Biochemist: The target is a bacterial multi-ubiquitin domain-containing protein, possibly just one domain of it: MPKNHKFKIDNIGYEWPNQFITGKEVREVGPGIPESMDLFLKISGQPGKLVELDERIDLGQPGIEKFYTQESSSDAGNI

The starting binder is this nanobody, numbered sequentially: EVQLVESGGGLVQAGGSLRLSCAASGFTDSRNIRTWYRQAPGKEREWVAAILSSGLPSYADSVKGRFTISRDNSKNTVYLQMNSLKPEDTAVYYCNVLYPPSPGKFDQYWGQGTQVTVSS

Predicted starting complex, target first:
């Protein structure tokens, strides 16, 4: 039987049917991550990495901890 | 109770097209991932395509550009348009729904499958 892959976004758990997921799919698997928010991936022992919309993430790779969101820094007037 | 019924399978020549349907009933939360899988004789069941409640589709590499998943929420039905079929697409096709009955936990339900046979 194929196994779903599990991951978290901002501490909320999700499941995905494929080993690979795109940034756009991550943004839409839940209630929706708006364009004003950047999406990051945290892997053990590494700084958080910005995830681009068309980037493919291997959910089976070792050390995946979570995805998380932050307001885009390029709009620096937001505090 | 959740029920999924596939239809639209059949015999088709290579290069041809088929459209599969998956009618669903018995769940109250529209937030779900609707998915097609397939299983060829002697092989493991493999993922083919998914469509999110947002309408965003996702495809396995082996079917990209040839298959299109879509959904009709008024009929609670998901479709798989299969074009440019190859003998390698021969399989039983299963639909699946993954939905969250509670926060952070998902339930999964399967249909009984529909046979697709592609002759060379």
């Amino acid at each position: 039987m194929p196994k779903n892959h599990k991951f978290k976004i901002d501490n909320i758990g999700y499941e995905w049917p494929n080993q690979f997921i795109t940034g756009k799919e991550v943004r839409e698997v839940g209630p929706g991550i708006p364009e004003s928010m950047d999406l990051f991936l945290k892997i053990s022992g590494q700084p958080g990495k910005l995830v681009e919309l068309d980037e493919r993430i291997d959910l089976g790779q070792p050390g995946i901890e979570k995805f998380y969101t932050q307001e885009s820094s390029s709009d620096a007037g937001n505090i | 109770e959740v029920q999924l019924v596939e239809s639209g399978g059949g015999l088709v020549q290579a290069g041809g097209s088929l459209r599969l349907s998956c009618a669903a009933s018995g769940f109250t939360d529209s937030r779900n991932i609707r998915t097609w899988y397939r299983q060829a004789p002697g092989k493991e069941r493999e993922w083919v395509a998914a469509i999110l409640s947002s309408g965003l589709p996702s495809y396995a590499d082996s079917v990209k550009g040839r298959f299109t998943i879509s959904r009709d929420n008024s009929k609670n039905t998901v479709y798989l348009q299969m074009n440019s079929l190859k003998p390698e697409d021969t399989a039983v096709y299963y639909c699946n729904v993954l939905y969250p009955p509670s926060p952070g936990k998902f339930d999964q339900y399967w249909g009984q499958g529909t046979q697709v046979t592609v002759s060379s």

Structural biologist: Every structure and outcome here is computed, and none has been checked by experiment.

Biochemist: The first trial puts glutamine in place of both Pro57 and Pro100 of the binder. Pro57 grazes target Glu25, while Pro100 has no lasting contact. What happens?

Structural biologist: Predicted binding is stronger, so this becomes the working design. Gln57 still only grazes Glu25, but Gln100 in CDR3 lies against target Tyr14. Its longer reach may help, although the changes aren't separated.

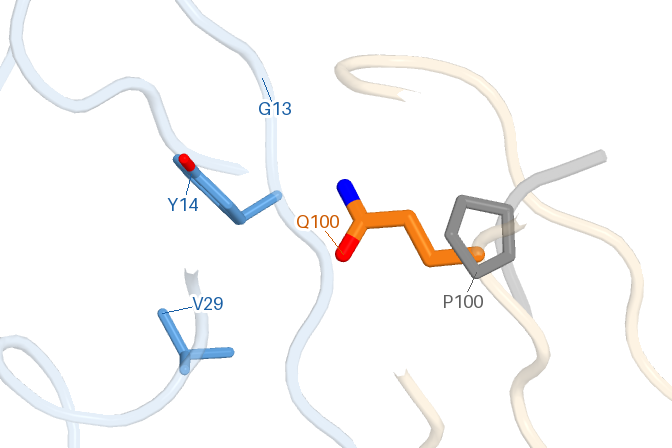
Glutamine in place of Pro100 near target Gly13, Tyr14 and Val29, with the old side chain gray, the new orange and the target blue. In every panel, a dashed line is a polar contact in that particular model; the discussion ignores those that don't recur across predictions.

Biochemist: What about isoleucine in place of Leu52, which rests on target Trp16 and Glu28, and leucine in place of Gly104, which brushes target Ile12 and Gly13?

Structural biologist: The calculation disfavors the pair. Ile52 keeps both partners, while Leu104 finds none. Perhaps the loop needs glycine's flexibility, or isoleucine's branching fits less well.

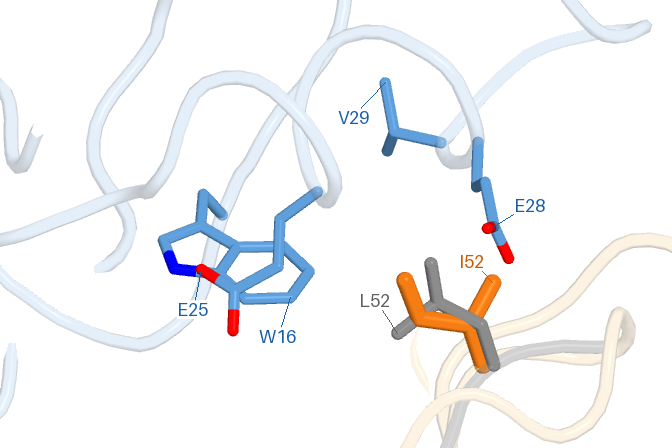
Isoleucine in place of Leu52, with target Trp16, Glu25, Glu28 and Val29.

Biochemist: Next come glutamate in place of Arg31 and Leu56, and aspartate in place of Ser54. On the target, Arg31 touches Gly30 and Pro31, Ser54 hydrogen-bonds to Glu28, and Leu56 covers Lys24, Glu25 and Glu28.

Structural biologist: Predicted binding is far weaker, and no reliable complex emerges. Acids at 54 and 56 would face the target helix's glutamates, so repulsion is plausible.

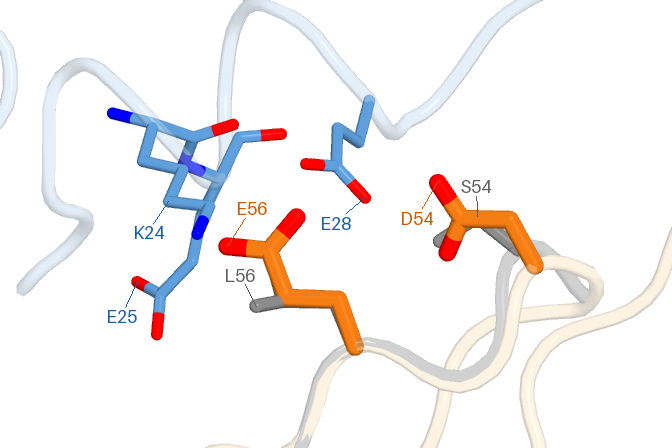
Glutamate in place of Leu56 and aspartate in place of Ser54, overlaid on the earlier pose by target Lys24, Glu25 and Glu28.

Biochemist: And tyrosine in place of Ser58, with isoleucine in place of Phe106? The serine touches target Trp16 and hydrogen-bonds to Glu25; the phenylalanine spans target Gly13, Tyr14 and Glu15.

Structural biologist: This is strongly disfavored by the calculation, leaving the binder's placement uncertain. Tyrosine may be too bulky beside Trp16, though the change at 106 could contribute.

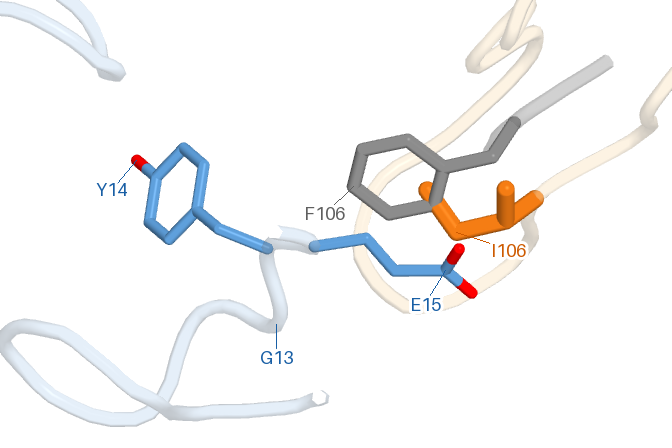
Isoleucine in place of Phe106, with target Gly13, Tyr14 and Glu15.

Biochemist: Suppose we have isoleucine in place of Arg31, beside target Gly30 and Pro31, and glutamate in place of Gln108, which hydrogen-bonds to target Asn4.

Structural biologist: That is predicted to boost binding, and both changes join the working design. Each keeps its predecessor's contacts. Isoleucine may suit that uncharged target loop, and glutamate can accept asparagine's hydrogen bond, but the contacts don't explain the gain.

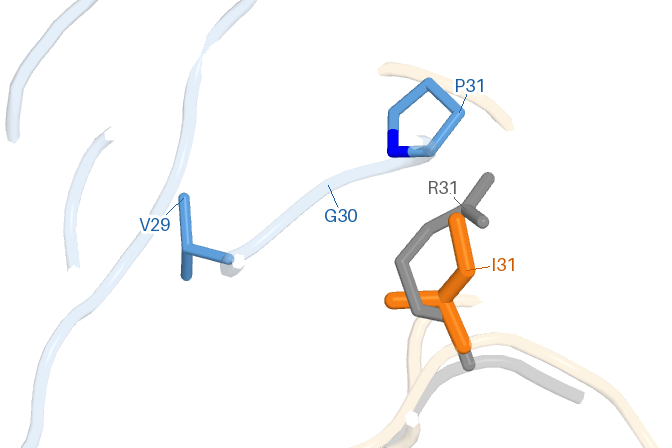
Isoleucine in place of Arg31, with target Val29, Gly30 and Pro31.

Biochemist: How does phenylalanine in place of Leu52 fare, with valine in place of Gln100? The leucine meets target Trp16 and Glu28, the glutamine target Tyr14.

Structural biologist: Predicted binding falls sharply, without a dependable pose. The ring might crowd Trp16, and valine lacks glutamine's reach and polar tip.

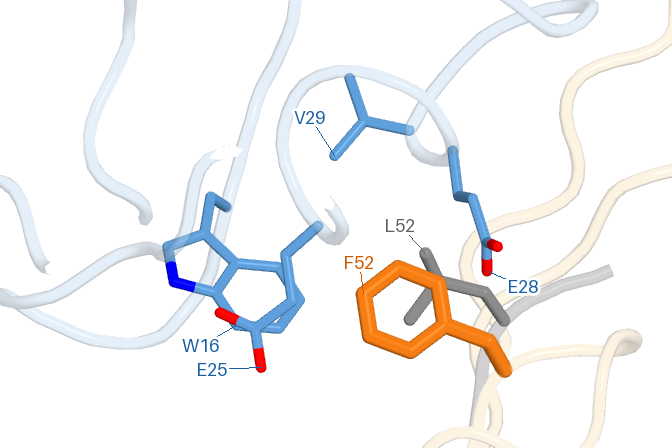
Phenylalanine in place of Leu52, with target Trp16, Glu25, Glu28 and Val29.

Biochemist: Now take lysine in place of Leu98, which leans on target Glu15, and asparagine in place of Gly104, at the edge of target Ile12 and Gly13.

Structural biologist: The calculation heavily disfavors them and cannot settle on a complex. Lysine could in principle pair with Glu15, but partly burying its charge may be costly. Losing the glycine is again a suspect.

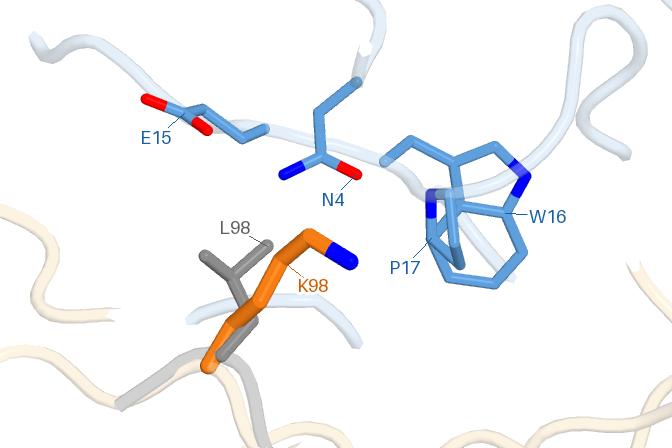
Lysine in place of Leu98, overlaid on the earlier pose by target Asn4, Glu15, Trp16 and Pro17.

Biochemist: What of valine in place of Gln100, against target Tyr14, this time with leucine in place of Pro103, which skims target Ile12?

Structural biologist: Predicted binding is much weaker, with no trustworthy pose. Valine at 100 is common to this trial and the Phe52 one, which casts suspicion on it, though removing proline could also loosen CDR3.

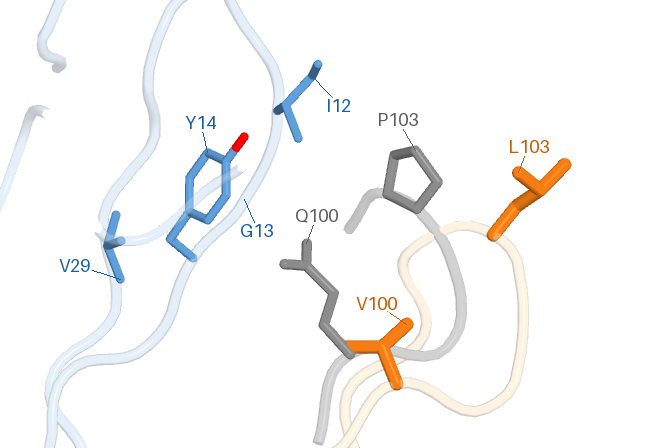
Valine in place of Gln100 and leucine in place of Pro103, overlaid on the earlier pose by target Ile12, Gly13, Tyr14 and Val29.

Biochemist: Then there is glycine in place of Ser58, serine in place of Gln100 and methionine in place of Phe106. The originals contact target Glu25, Tyr14, and Tyr14 with Glu15, respectively.

Structural biologist: Together they are predicted to diminish binding greatly, and no convincing arrangement appears. Trimming three contacting side chains may simply remove too much.

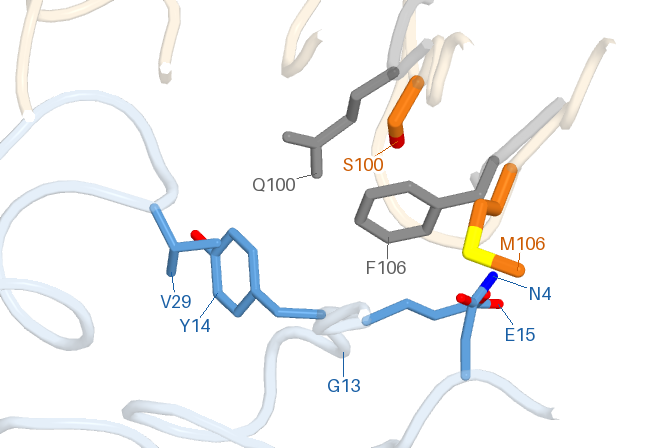
Methionine in place of Phe106 and serine in place of Gln100, overlaid on the earlier pose by target Asn4, Gly13, Tyr14, Glu15 and Val29.

Biochemist: How about phenylalanine in place of both Ile31, on target Gly30 and Pro31, and Leu56, on target Lys24, Glu25 and Glu28?

Structural biologist: Predicted binding is weaker. Phe31 shifts to Val29 and Gly30. Phe56 keeps its partners, but binder Ser54 no longer nestles against Glu28, suggesting that the rings disturb the fit.

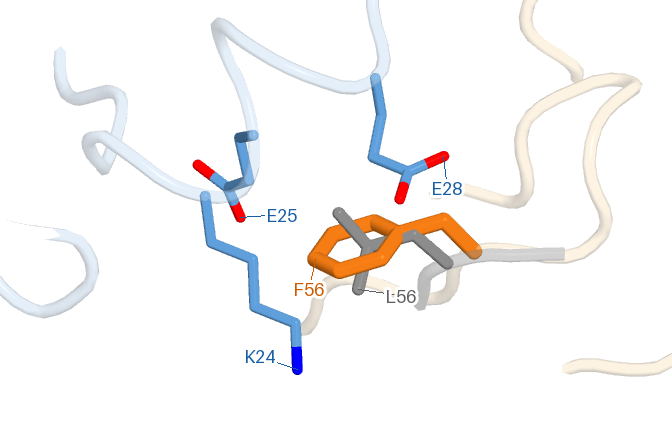
Phenylalanine in place of Leu56, with target Lys24, Glu25 and Glu28.

Biochemist: And serine in place of Ile31, with isoleucine in place of Leu98? Ile31 meets target Gly30 and Pro31, and Leu98 meets target Glu15.

Structural biologist: These changes are disfavored by the calculation. Ser31 loses its hold on the target, probably offering too little surface, and Ile98 trades Glu15 for Pro17.

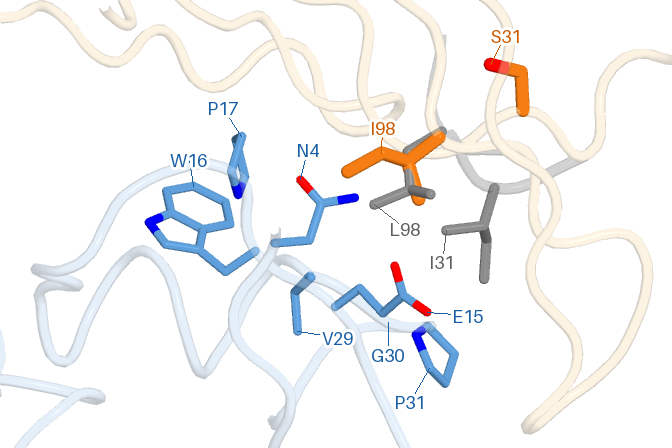
Isoleucine in place of Leu98 and serine in place of Ile31, with target Asn4, Glu15, Trp16, Pro17, Val29, Gly30 and Pro31.

Biochemist: Consider isoleucine in place of Ser58, the hydrogen-bond partner of target Glu25, and threonine in place of Phe106, which covers target Tyr14 and Glu15.

Structural biologist: Predicted binding is essentially unchanged, and the working design stays. Ile58 presses against Trp16 and Glu25, while Thr106 keeps only Glu15. Binder Gln100 gains a hydrogen bond to the target's Gly13 backbone, but binder Asp61 loses its salt bridge to target Arg56. Gains and losses may cancel.

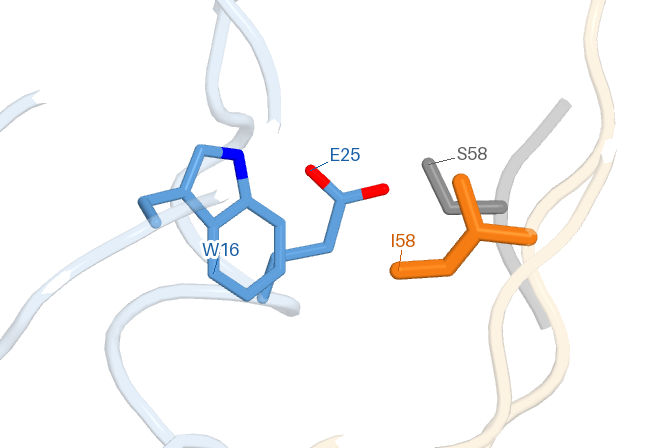
Isoleucine in place of Ser58, with target Trp16 and Glu25.

Biochemist: What follows from phenylalanine in place of Ile33, which sits on target Trp16 and Pro17, and alanine in place of Ser58, hydrogen-bonded to target Glu25?

Structural biologist: Predicted binding is far weaker. Phe33 additionally reaches Val29, but binder Ile31 leaves the target's Gly30 and Pro31, so the ring may displace CDR1. Ala58 touches Trp16 but neither bonds to Glu25 like serine nor covers it like isoleucine.

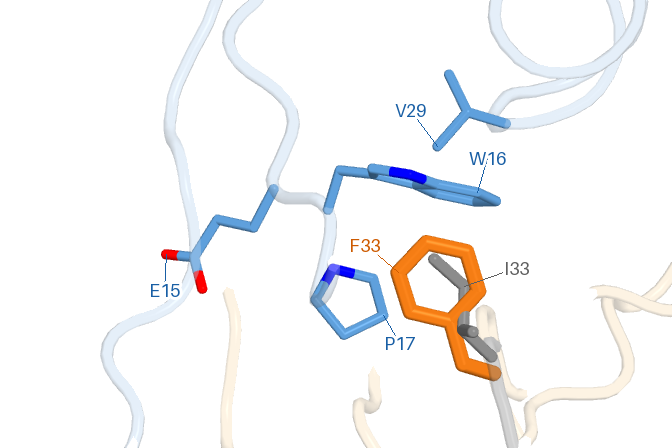
Phenylalanine in place of Ile33, with target Glu15, Trp16, Pro17 and Val29.

Biochemist: Next are threonine in place of Ile31, serine in place of Gln57 and proline in place of Asp107. Only Ile31 has steady contacts, with target Gly30 and Pro31.

Structural biologist: The calculation favors this set, which becomes the working design. Thr31 keeps Gly30, while Ser57 and Pro107 stay clear of the target. CDR3 rearranges its contacts: Phe106 leaves target Tyr14 and Glu15, Gln100 reaches Val29 and hydrogen-bonds to the Glu15 backbone, and Pro101 meets Ile12. Pro107 may reshape the loop, though no trial isolates it.

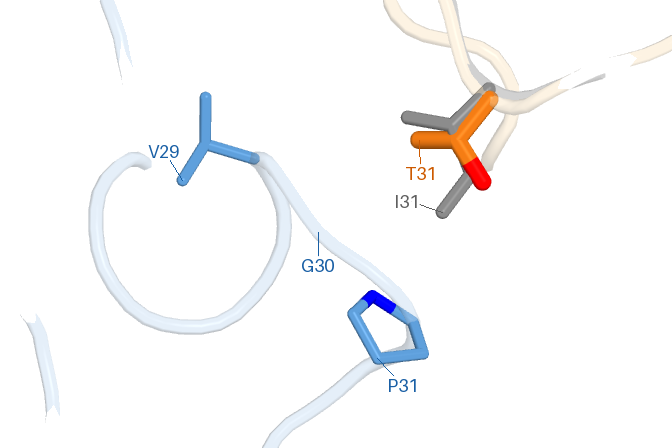
Threonine in place of Ile31, with target Val29, Gly30 and Pro31.

Biochemist: What about serine in place of Thr31, on target Gly30, and valine in place of both Thr35 and Ala50, which just brush target Pro17?

Structural biologist: They are predicted to diminish binding. Both valines meet Pro17, and Val50 also meets Trp16, but Ser31 loses contact and binder Glu108 loses its bond to target Asn4. The added bulk may nudge the partners out of alignment.

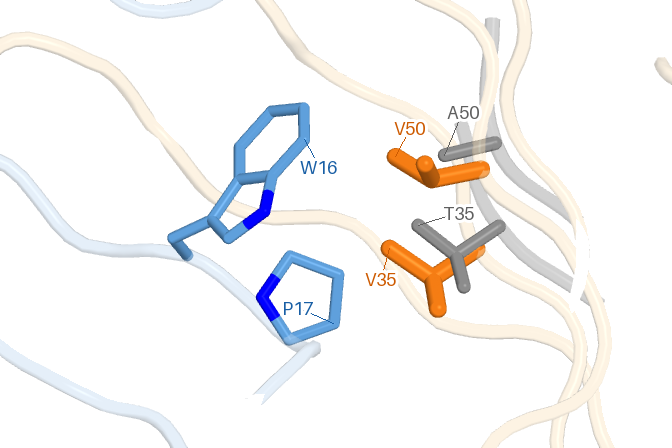
Valine in place of Ala50 and Thr35, with target Trp16 and Pro17.

Biochemist: And tryptophan in place of Pro101, with histidine in place of Ser102? Pro101 touches target Ile12 and Tyr14. Ser102 lies along Tyr14 and Glu15, hydrogen-bonding to Glu15 and, backbone to backbone, to Gly13.

Structural biologist: The calculation strongly disfavors this. Trp101 spreads over target Lys6, Gly13, Tyr14 and Glu15 and takes over the backbone bond, but His102 loses contact and Gln100 its bond to Glu15. The large side chains apparently shift CDR3 out of register with the target strand.

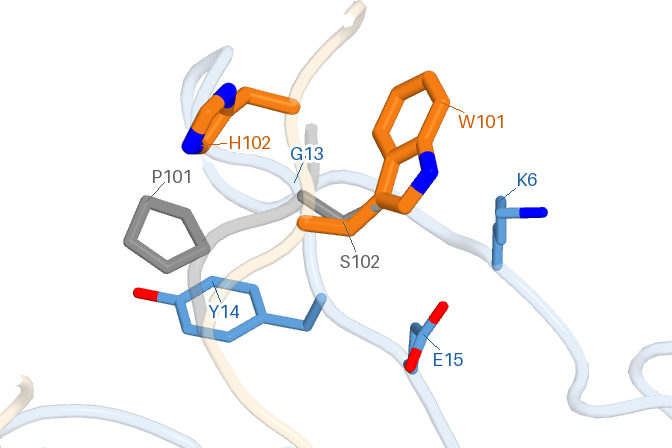
Tryptophan in place of Pro101 and histidine in place of Ser102, with the old binder overlaid on the new pose by target Lys6, Gly13, Tyr14 and Glu15.

Biochemist: Suppose we have aspartate in place of Ala50, at the fringe of target Pro17, and arginine in place of Leu56, over target Lys24, Glu25 and Glu28.

Structural biologist: Predicted binding drops steeply, leaving no credible pose. Aspartate may bury a charge beside nonpolar rings, while arginine, despite the nearby glutamates, would also face Lys24.

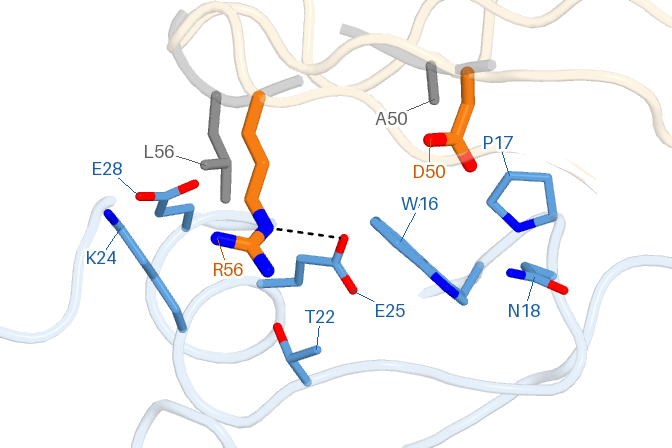
Arginine in place of Leu56 and aspartate in place of Ala50, with target Trp16, Pro17, Asn18, Thr22, Lys24, Glu25 and Glu28.

Biochemist: What of serine in place of Thr31, threonine in place of Leu56 and asparagine in place of Ser102? The originals engage the target's Gly30, its Lys24, Glu25 and Glu28, and its Gly13 to Glu15 stretch, respectively.

Structural biologist: Predicted binding is much weaker. Ser31 hydrogen-bonds to the Gly30 backbone and Thr56 to Glu28, but Thr56 keeps Lys24 without Glu25, and Asn102 disengages. The new bonds probably cannot repay the lost packing and strand pairing.

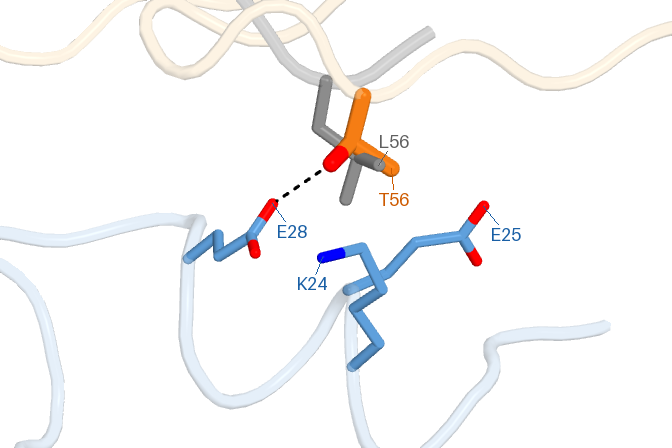
Threonine in place of Leu56, with target Lys24, Glu25 and Glu28.

Biochemist: Which design comes out best overall?

Structural biologist: The one carrying Thr31, Ser57, Gln100, Pro107 and Glu108, whose predicted binding is far stronger than the starting nanobody's: EVQLVESGGGLVQAGGSLRLSCAASGFTDSTNIRTWYRQAPGKEREWVAAILSSGLSSYADSVKGRFTISRDNSKNTVYLQMNSLKPEDTAVYYCNVLYQPSPGKFPEYWGQGTQVTVSS

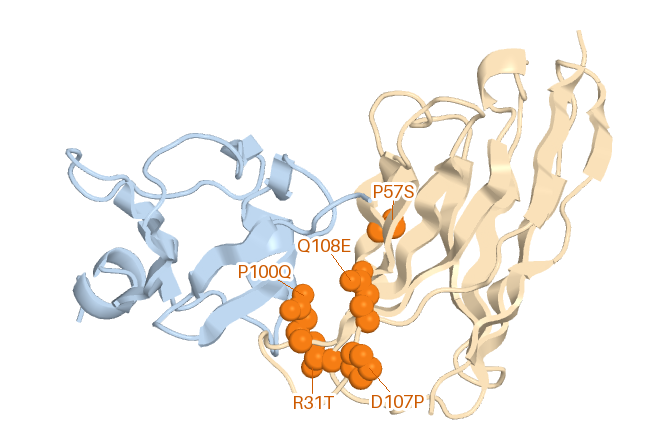
The final complex, with the target pale blue, the binder pale orange and side chains differing from the start as orange spheres.

Biochemist: So what does this target want from a binder?

Structural biologist: The predictions favor medium aliphatic side chains at the core: binder Ile33 and Leu52 on target Trp16, Leu98 on Glu15, and Leu56 across the helix, flanked by Ser54 and Ser58 bonding to its glutamates. Along the target strand from Ile12 to Glu15, they favor a long, polar Gln100 followed by compact Pro101 and Ser102, with threonine or isoleucine at 31 against target Gly30.

Around the edge, binder Tyr37 and Glu108 hydrogen-bond to target Asn4, Asp61 pairs with Arg56, Trp47 covers Pro17 and Asn18, and Tyr37, Arg45 and Trp110 surround Pro2.

Since changes always come in groups, individual blame is uncertain. Still, the predictions favor avoiding charges at binder positions 50, 54, 56 and 98, aromatic rings at 31, 33, 52, 56 and 58, shorter side chains at 100, bulkier ones at 101 and 102, and the loss of Gly104.